# Mutations in an antibody Fv directed at a Nocardia nitroreductase/quinone reductase family protein

The target is a nitroreductase/quinone reductase family protein from Nocardia.

Target sequence (residues cited without a prefix): MVIITTTGAKSGRAITNPLVYLPDGDRIVLIASNGGADKHPAWYFNLLADPELTLEVGSETYRGKAELVADPERTALYDRMVERLPGFAEYRDKTSREIPVFAVYRTS

Starting Fv (heavy chain H: and light chain L:, each numbered sequentially): VH: QVQLVQSGAEVKKPGASVKVSCKASGYTSKYGFMNWVRQAPGQGLEWMGEIFLFDGTTYYDEKFQGRVTMTRDTSISTAYMELSRLRSDDTAVYYCARDILIKRILEAYWGQGTTVTVSS VL: DIQMTQSPSFLSASVGDRVTITCRASQSIDDELAWYQQKPEKAPKRLIYKASILDSGVPSRFSGSGSGTEFTLTISSLQPEDFATYYCQQYYDTVTTFGQGTKLEIK

Backbone model:
Amino acid sequence: MVIITTTGAKSGRAITNPLVYLPDGDRIVLIASNGGADKHPAWYFNLLADPELTLEVGSETYRGKAELVADPERTALYDRMVERLPGFAEYRDKTSREIPVFAVYRTS
Amino acid sequence: QVQLVQSGAEVKKPGASVKVSCKASGYTSKYGFMNWVRQAPGQGLEWMGEIFLFDGTTYYDEKFQGRVTMTRDTSISTAYMELSRLRSDDTAVYYCARDILIKRILEAYWGQGTTVTVSS
Amino acid sequence: DIQMTQSPSFLSASVGDRVTITCRASQSIDDELAWYQQKPEKAPKRLIYKASILDSGVPSRFSGSGSGTEFTLTISSLQPEDFATYYCQQYYDTVTTFGQGTKLEIK
């Protein structure tokens, strides 16, 4: 699990979200599934407006930068998350929206 | 500096549609919301809806659902609001408005307004 | 929708007066409230966001306070240029709403 702190796109304030993540080498992957709802989660808009965030993973806290992942890599990363947590297949099936995927790189 | 410049005043008959444009100049990010707000003569501000400029996701106030369509053309930094089946009580000034997050400082920008008159 | 109720709807005051305008939300909006000033035939201008943070260039005689459901805009010493209509706005919900406005007239 990761706890991310983003800057609210509408409020400008710090917004904290606990998320499931996919480890991927020296980056981590965040999937904006929102439990399969038809609307993007608020942190999707936040990260696009300001890609800098704080991450808490286990006992470590660090700064990162998020990048939106394009297809075909987006789909491949989603499929890897489904292998780890099969419930993500259900989220994808519940909605027609294209579920965004971010890769997060550590910056300090 | 950011400016939002809207299209000119419109006079319409009941039952027609109107499409108001809002062009951004200066620094603008496509990763933000354009809001549309109207104000009838002598009345307060009424939020109509918003569009996320990057992916075109829209949220409308229920009052306008089914009559309003918000779109954008990112290649010319322009957002649009179209209101159909106009009634006399749609006579108002229509504003586009945007909050831009720059280095965690939220700056507010408003267009000059577009007067739409629906003649009775 | 979250309803925003301003009071008073109309206020008459003299230059130099301290004036207070209140805004009540129908449910908690934390501190996600803005105050706008609108002069006749002009677009609204944001004065305050996050309930209490002044926008750049806004005179220090303006202040905001409150959280949850009760919010206050204060002008500590009214100036002639402060004649305007004032609106609160919540942006806590996806559907944003404005208060009905407070018209401030100078005596």

All structures and outcomes described here are computed predictions rather than experimental measurements.

## H:Y31V/H:L101K

Following H:Y31V/H:L101K, predicted binding is reduced relative to the starting Fv, which remains the template. In that template, H:Y31 of CDR-H1 rests on the helical residue L48, and H:L101 of CDR-H3 lies against T7. The mutant cannot be placed reliably, so a loss of nonpolar packing is only an inference.

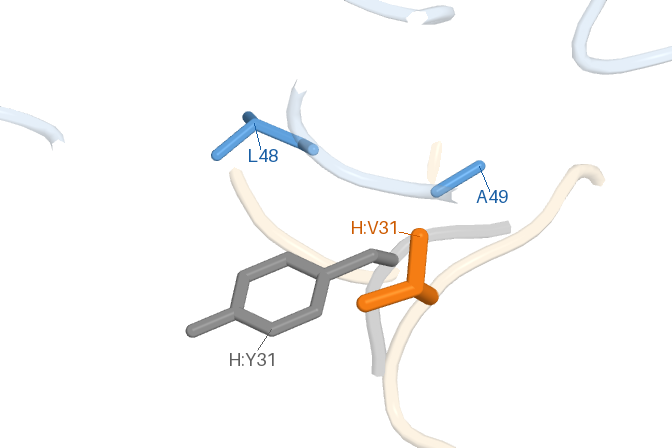
H:Y31V near L48 and A49, with the old side chain gray, the new one orange and target residues blue. The close-ups each come from a single predicted structure, whose polar contacts are dashed; the discussion ignores those that don't recur across predictions.

## H:K103G/L:E32D

The computed binding call for H:K103G/L:E32D is a gain, and this mutant becomes the template. Neither lysine nor glycine at H:103 holds a lasting contact. In CDR-L1, L:D32 keeps the salt bridge to R13 and adds packing against S11. Nearby, L:D30 now packs against R13, and L:K50 trades its packing on R13 for a hydrogen bond to the S11 backbone, although its positive charge lies close to the arginine. H:L101 leaves T7. The shorter acid may draw this target loop closer, but the glycine could also contribute.

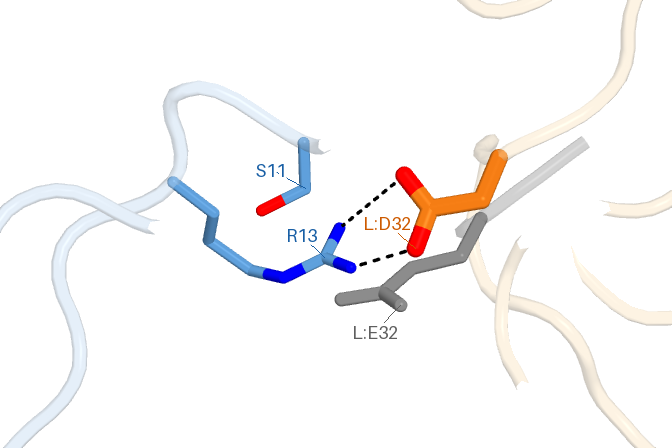
L:E32D beside S11 and R13.

## H:K30I/L:D30I

Consider H:K30I/L:D30I. Relative to the template, predicted affinity is greatly raised, and both mutations are carried forward. H:30 has no persistent contact before or after. L:I30 gives up the aspartate's salt bridge but still lies against R13, while H:L106 loses K10. With L:D31 and L:D32 already pairing with the arginine's charge, a nonpolar neighbour may suit it better than another acid, though the two mutations' effects cannot be separated.

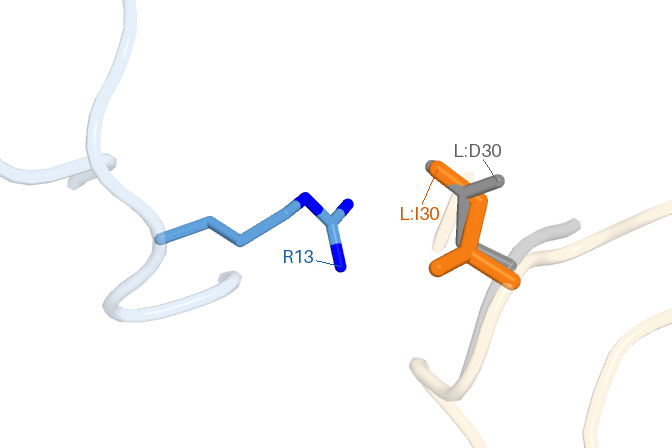
L:D30I beside R13.

## H:Y31D/L:I30L

H:Y31D/L:I30L is expected to give a much poorer binder than the template. H:D31 touches A49 instead of L48, replacing an aromatic ring with a charge beside a nonpolar stretch of helix. L:L30 still meets R13, but L:D32 and L:K50 lose their contacts with S11. Either the misplaced charge or the altered branching could be responsible.

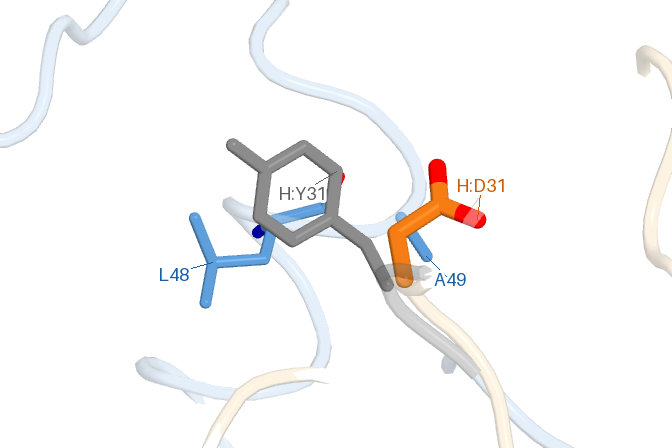
H:Y31D near L48 and A49.

## H:F52N/L:Y92D

Following H:F52N/L:Y92D, modelled binding is sharply reduced. In the template, H:F52 of CDR-H2 nestles among Y44, F45 and L48, whereas L:Y92 of CDR-L3 only grazes R13. No dependable arrangement emerges for the mutant. A small polar amide would plausibly cover this hydrophobic patch poorly.

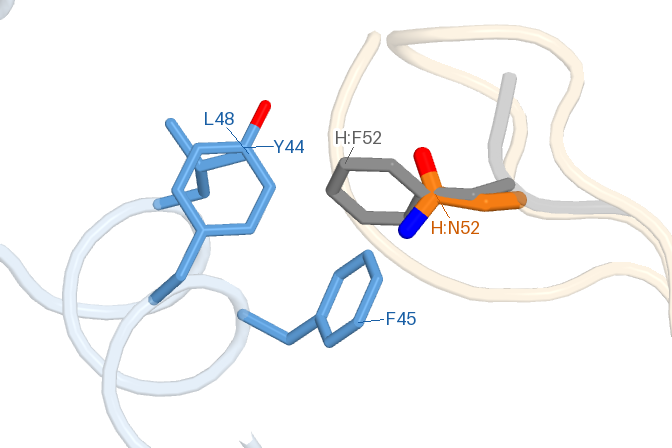
H:F52N with Y44, F45 and L48.

## H:F54G/L:D31N

The predicted binding call for H:F54G/L:D31N is a loss. Glycine removes the CDR-H2 ring that spans L48 and L68, and neutral L:N31 merely brushes R13 where aspartate forms a salt bridge. L:I30 also loses R13, and L:D32 and L:K50 lose S11. New contacts elsewhere (H:Y31 with A49, H:T57 with F45, L:Y91 with S11) apparently fail to compensate.

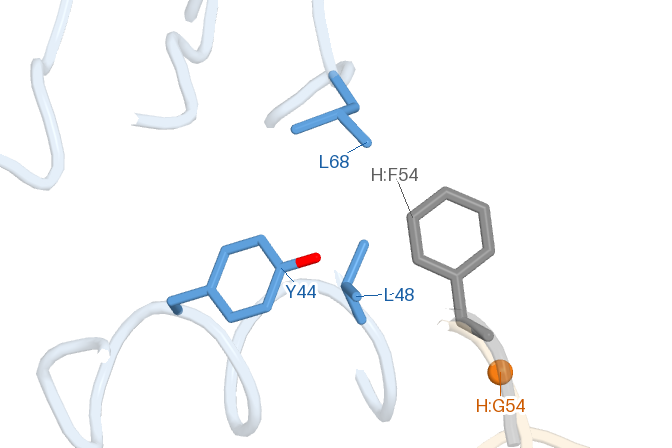
H:F54G with Y44, L48 and L68.

## H:F33D/L:T94Q

Consider H:F33D/L:T94Q. Computed affinity falls far below the template's. H:F33 of CDR-H1 ordinarily touches both K10 and F45, while L:T94 of CDR-L3 scarcely reaches K10. An aspartate might seem a good partner for the lysine, but it sacrifices the aromatic surface against F45. This explanation is tentative because the mutant's placement is uncertain.

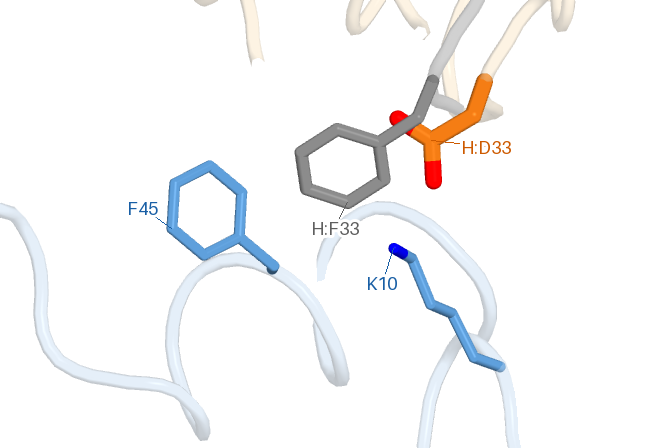
H:F33D with K10 and F45.

## H:D55W/L:Y91N

With H:D55W/L:Y91N, the Fv is predicted to bind far more weakly than the template. H:D55 of CDR-H2 hydrogen bonds to H40 and Y44, and L:Y91 of CDR-L3 leans on K10. Bulky tryptophan cannot accept those bonds, and asparagine offers the lysine less surface. Both may matter, but there is no trustworthy model of the mutant complex.

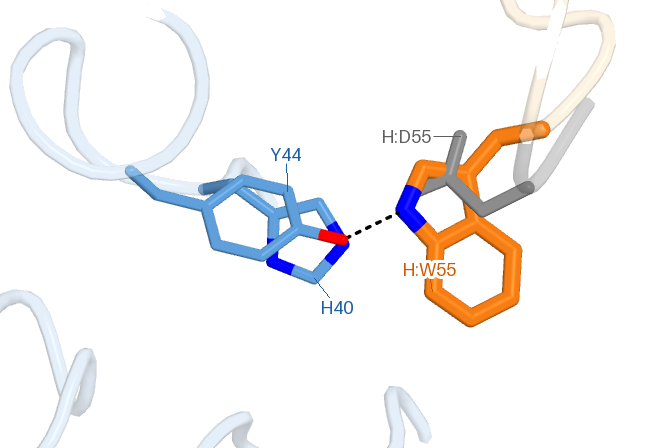
H:D55W with H40 and Y44.

## H:Y59I/L:D32Y

Following H:Y59I/L:D32Y, predicted binding is greatly reduced. Isoleucine at H:59 in CDR-H2 loses the tyrosine's contact with K39. L:Y32 touches S11 and R13 but cannot form the salt bridge. Packing shifts around this loop: H:L106 and L:Y91 gain S11 and L:K50 gains R13, while L:I30 leaves R13, L:Y91 leaves K10 and the L:K50 hydrogen bond disappears. The added packing seems a poor substitute for what is lost.

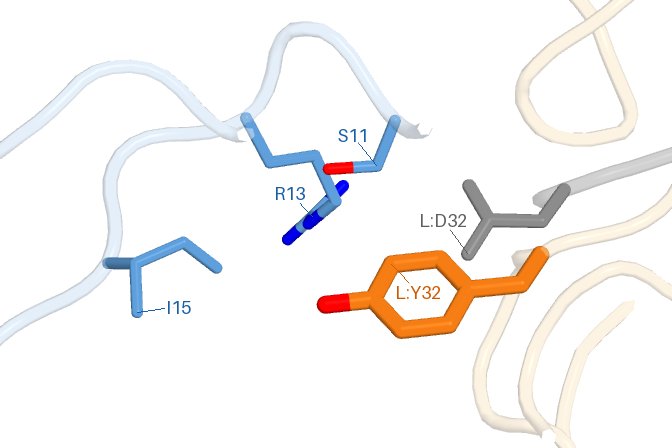
L:D32Y with S11, R13 and I15.

## H:F54H/H:R104G

The modelled binding call for H:F54H/H:R104G is a large loss. The smaller, more polar histidine retains L48 but not L68. H:D55 gains packing against Y44, while L:D32 and L:K50 release S11. H:104 has no stable contact in either form, although glycine could loosen CDR-H3, so the loss cannot be assigned to histidine alone.

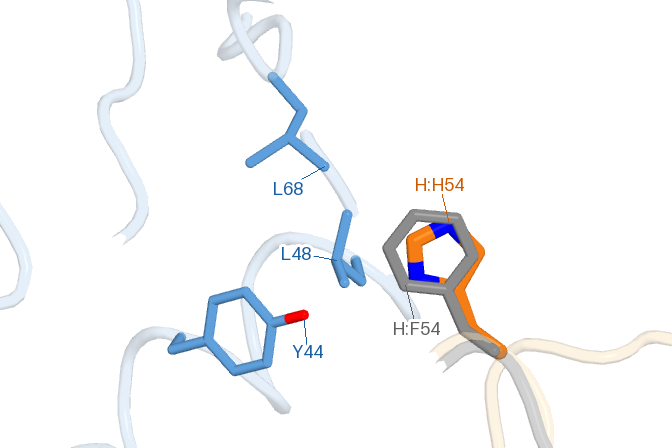
H:F54H with Y44, L48 and L68.

## H:D55T/L:I30D

Consider H:D55T/L:I30D. Relative to the template, expected affinity is much lower. Threonine removes the carboxylate that bonds to H40 and Y44, and L:I30D restores the starting acid beside R13. The mutant's binding geometry is unresolved, but the result is consistent with a preference for aspartate at H:55, isoleucine at L:30, or both.

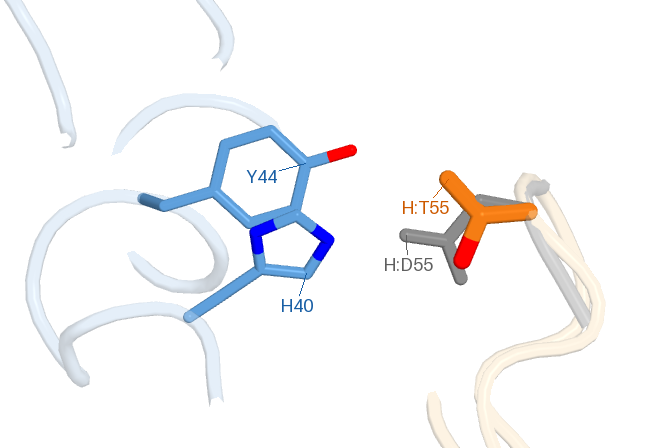
H:D55T with H40 and Y44.

## H:E50W/H:F54M

H:E50W/H:F54M is predicted to give a far poorer binder than the template. Tryptophan at H:50 in CDR-H2 exchanges the salt bridge to K10 for contact with F45, which H:T57 now also meets. H:M54 keeps L48 but loses L68, and L:D32 slips from S11. Extra packing on F45 seemingly cannot offset the lost charge pair and reduced leucine coverage.

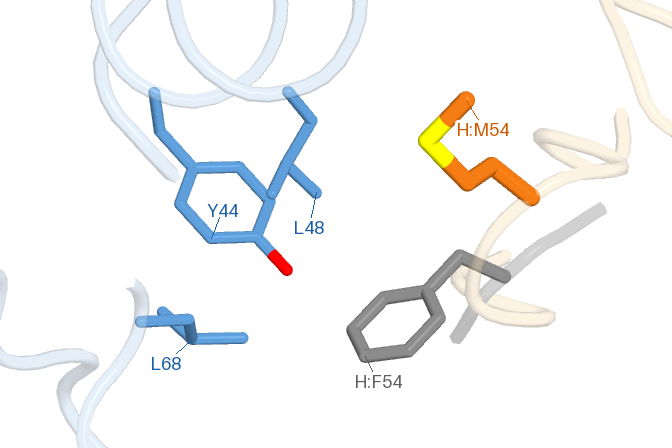
H:F54M with Y44, L48 and L68.

## H:T57I/L:D32Q

Following H:T57I/L:D32Q, computed binding is strongly reduced. H:T57 of CDR-H2 only skims H40 and F45, whereas isoleucine settles against F45. L:Q32 retains S11 but forfeits the salt bridge to R13. L:I30 also loses R13, and L:K50 loses its hydrogen bond along with its unfavourable proximity to the arginine. As with tyrosine, the result suggests that L:32 needs its negative charge.

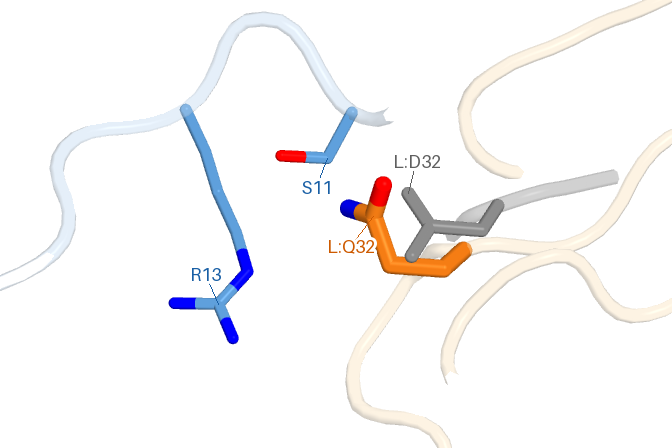
L:D32Q beside S11 and R13.

## H:F52Y/L:D32W

The predicted binding call for H:F52Y/L:D32W is a large loss. Tyrosine adds a hydroxyl to the ring lying among Y44, F45 and L48, and tryptophan replaces the acid paired with R13. The mutant has no well-defined position on the target, and the drastic light-chain change leaves it unclear whether the hydroxyl alone would be tolerated.

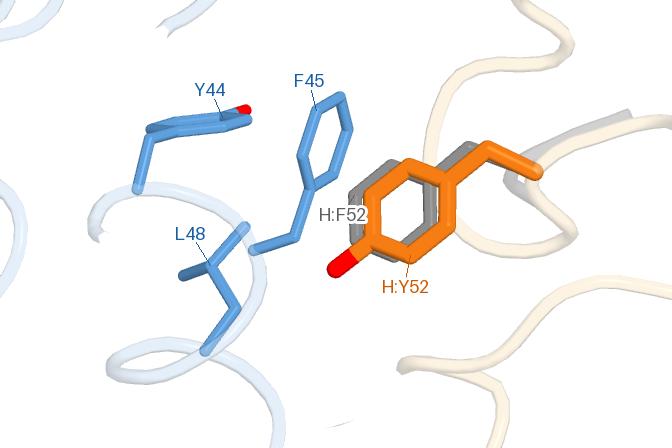
H:F52Y with Y44, F45 and L48.

## H:F52M/H:Y59Q

Consider H:F52M/H:Y59Q. Modelled affinity is greatly lowered relative to the template. H:M52 holds L48 but loses Y44 and F45, and H:Q59 no longer engages K39. Flexible side chains probably cannot reproduce the broad faces that rings present to the target's aromatic residues and to the lysine.

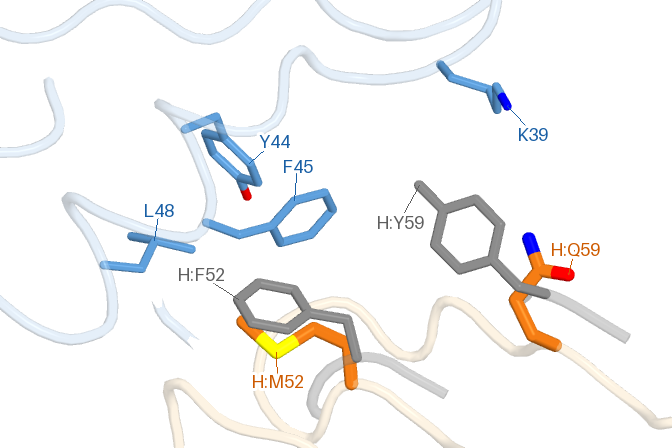
H:F52M/H:Y59Q with K39, Y44, F45 and L48.

## H:F54M/L:I30Y

With H:F54M/L:I30Y, the Fv is expected to bind much more weakly than the template. Methionine again reaches L48 without L68, and H:T57 again gains F45. L:Y30 makes only glancing contact with R13, suggesting that a large ring fits there less well than isoleucine. Either loss of packing could contribute.

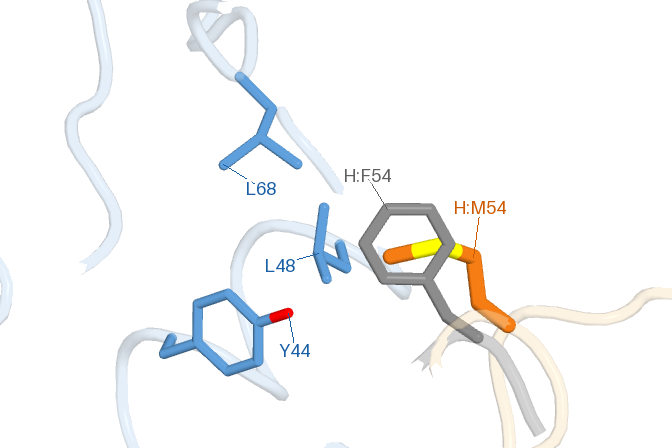
H:F54M with Y44, L48 and L68.

## The combined mutant H:K30I/H:K103G/L:D30I/L:E32D

The best design combines H:K103G/L:E32D with H:K30I/L:D30I. It is predicted to bind far better than the starting Fv, and its interface is modelled with moderate confidence.

Final sequence: VH: QVQLVQSGAEVKKPGASVKVSCKASGYTSIYGFMNWVRQAPGQGLEWMGEIFLFDGTTYYDEKFQGRVTMTRDTSISTAYMELSRLRSDDTAVYYCARDILIGRILEAYWGQGTTVTVSS VL: DIQMTQSPSFLSASVGDRVTITCRASQSIIDDLAWYQQKPEKAPKRLIYKASILDSGVPSRFSGSGSGTEFTLTISSLQPEDFATYYCQQYYDTVTTFGQGTKLEIK

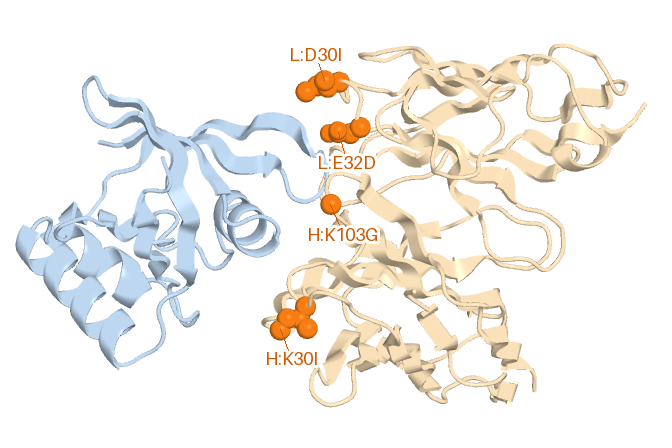
The final complex, with the target pale blue, the binder pale orange and side chains that differ from the start as orange spheres.

On the target's helical face, the predictions favour aromatic side chains: H:F52 against Y44, F45 and L48, H:F54 across L48 and L68, H:Y31 on L48, and H:F33 between F45 and K10. Around these, they favour acids at H:50 for K10 and at H:55 for H40 and Y44, with tyrosines at H:59 and L:91 against K39 and K10, respectively.

At the loop bearing S11 and R13, they favour aspartates at L:31 and L:32, isoleucine at L:30, and a hydrogen bond from L:K50 to the target backbone. H:I30 and H:G103 accompany the gains, but no direct contact explains their role.

Because every mutant pairs two changes, these individual preferences remain inferences. Taken together, the predictions argue against replacing the interface rings with small, polar or flexible side chains, and against trading the acids at H:50, H:55, L:31 or L:32 for neutral residues, even where new packing appears.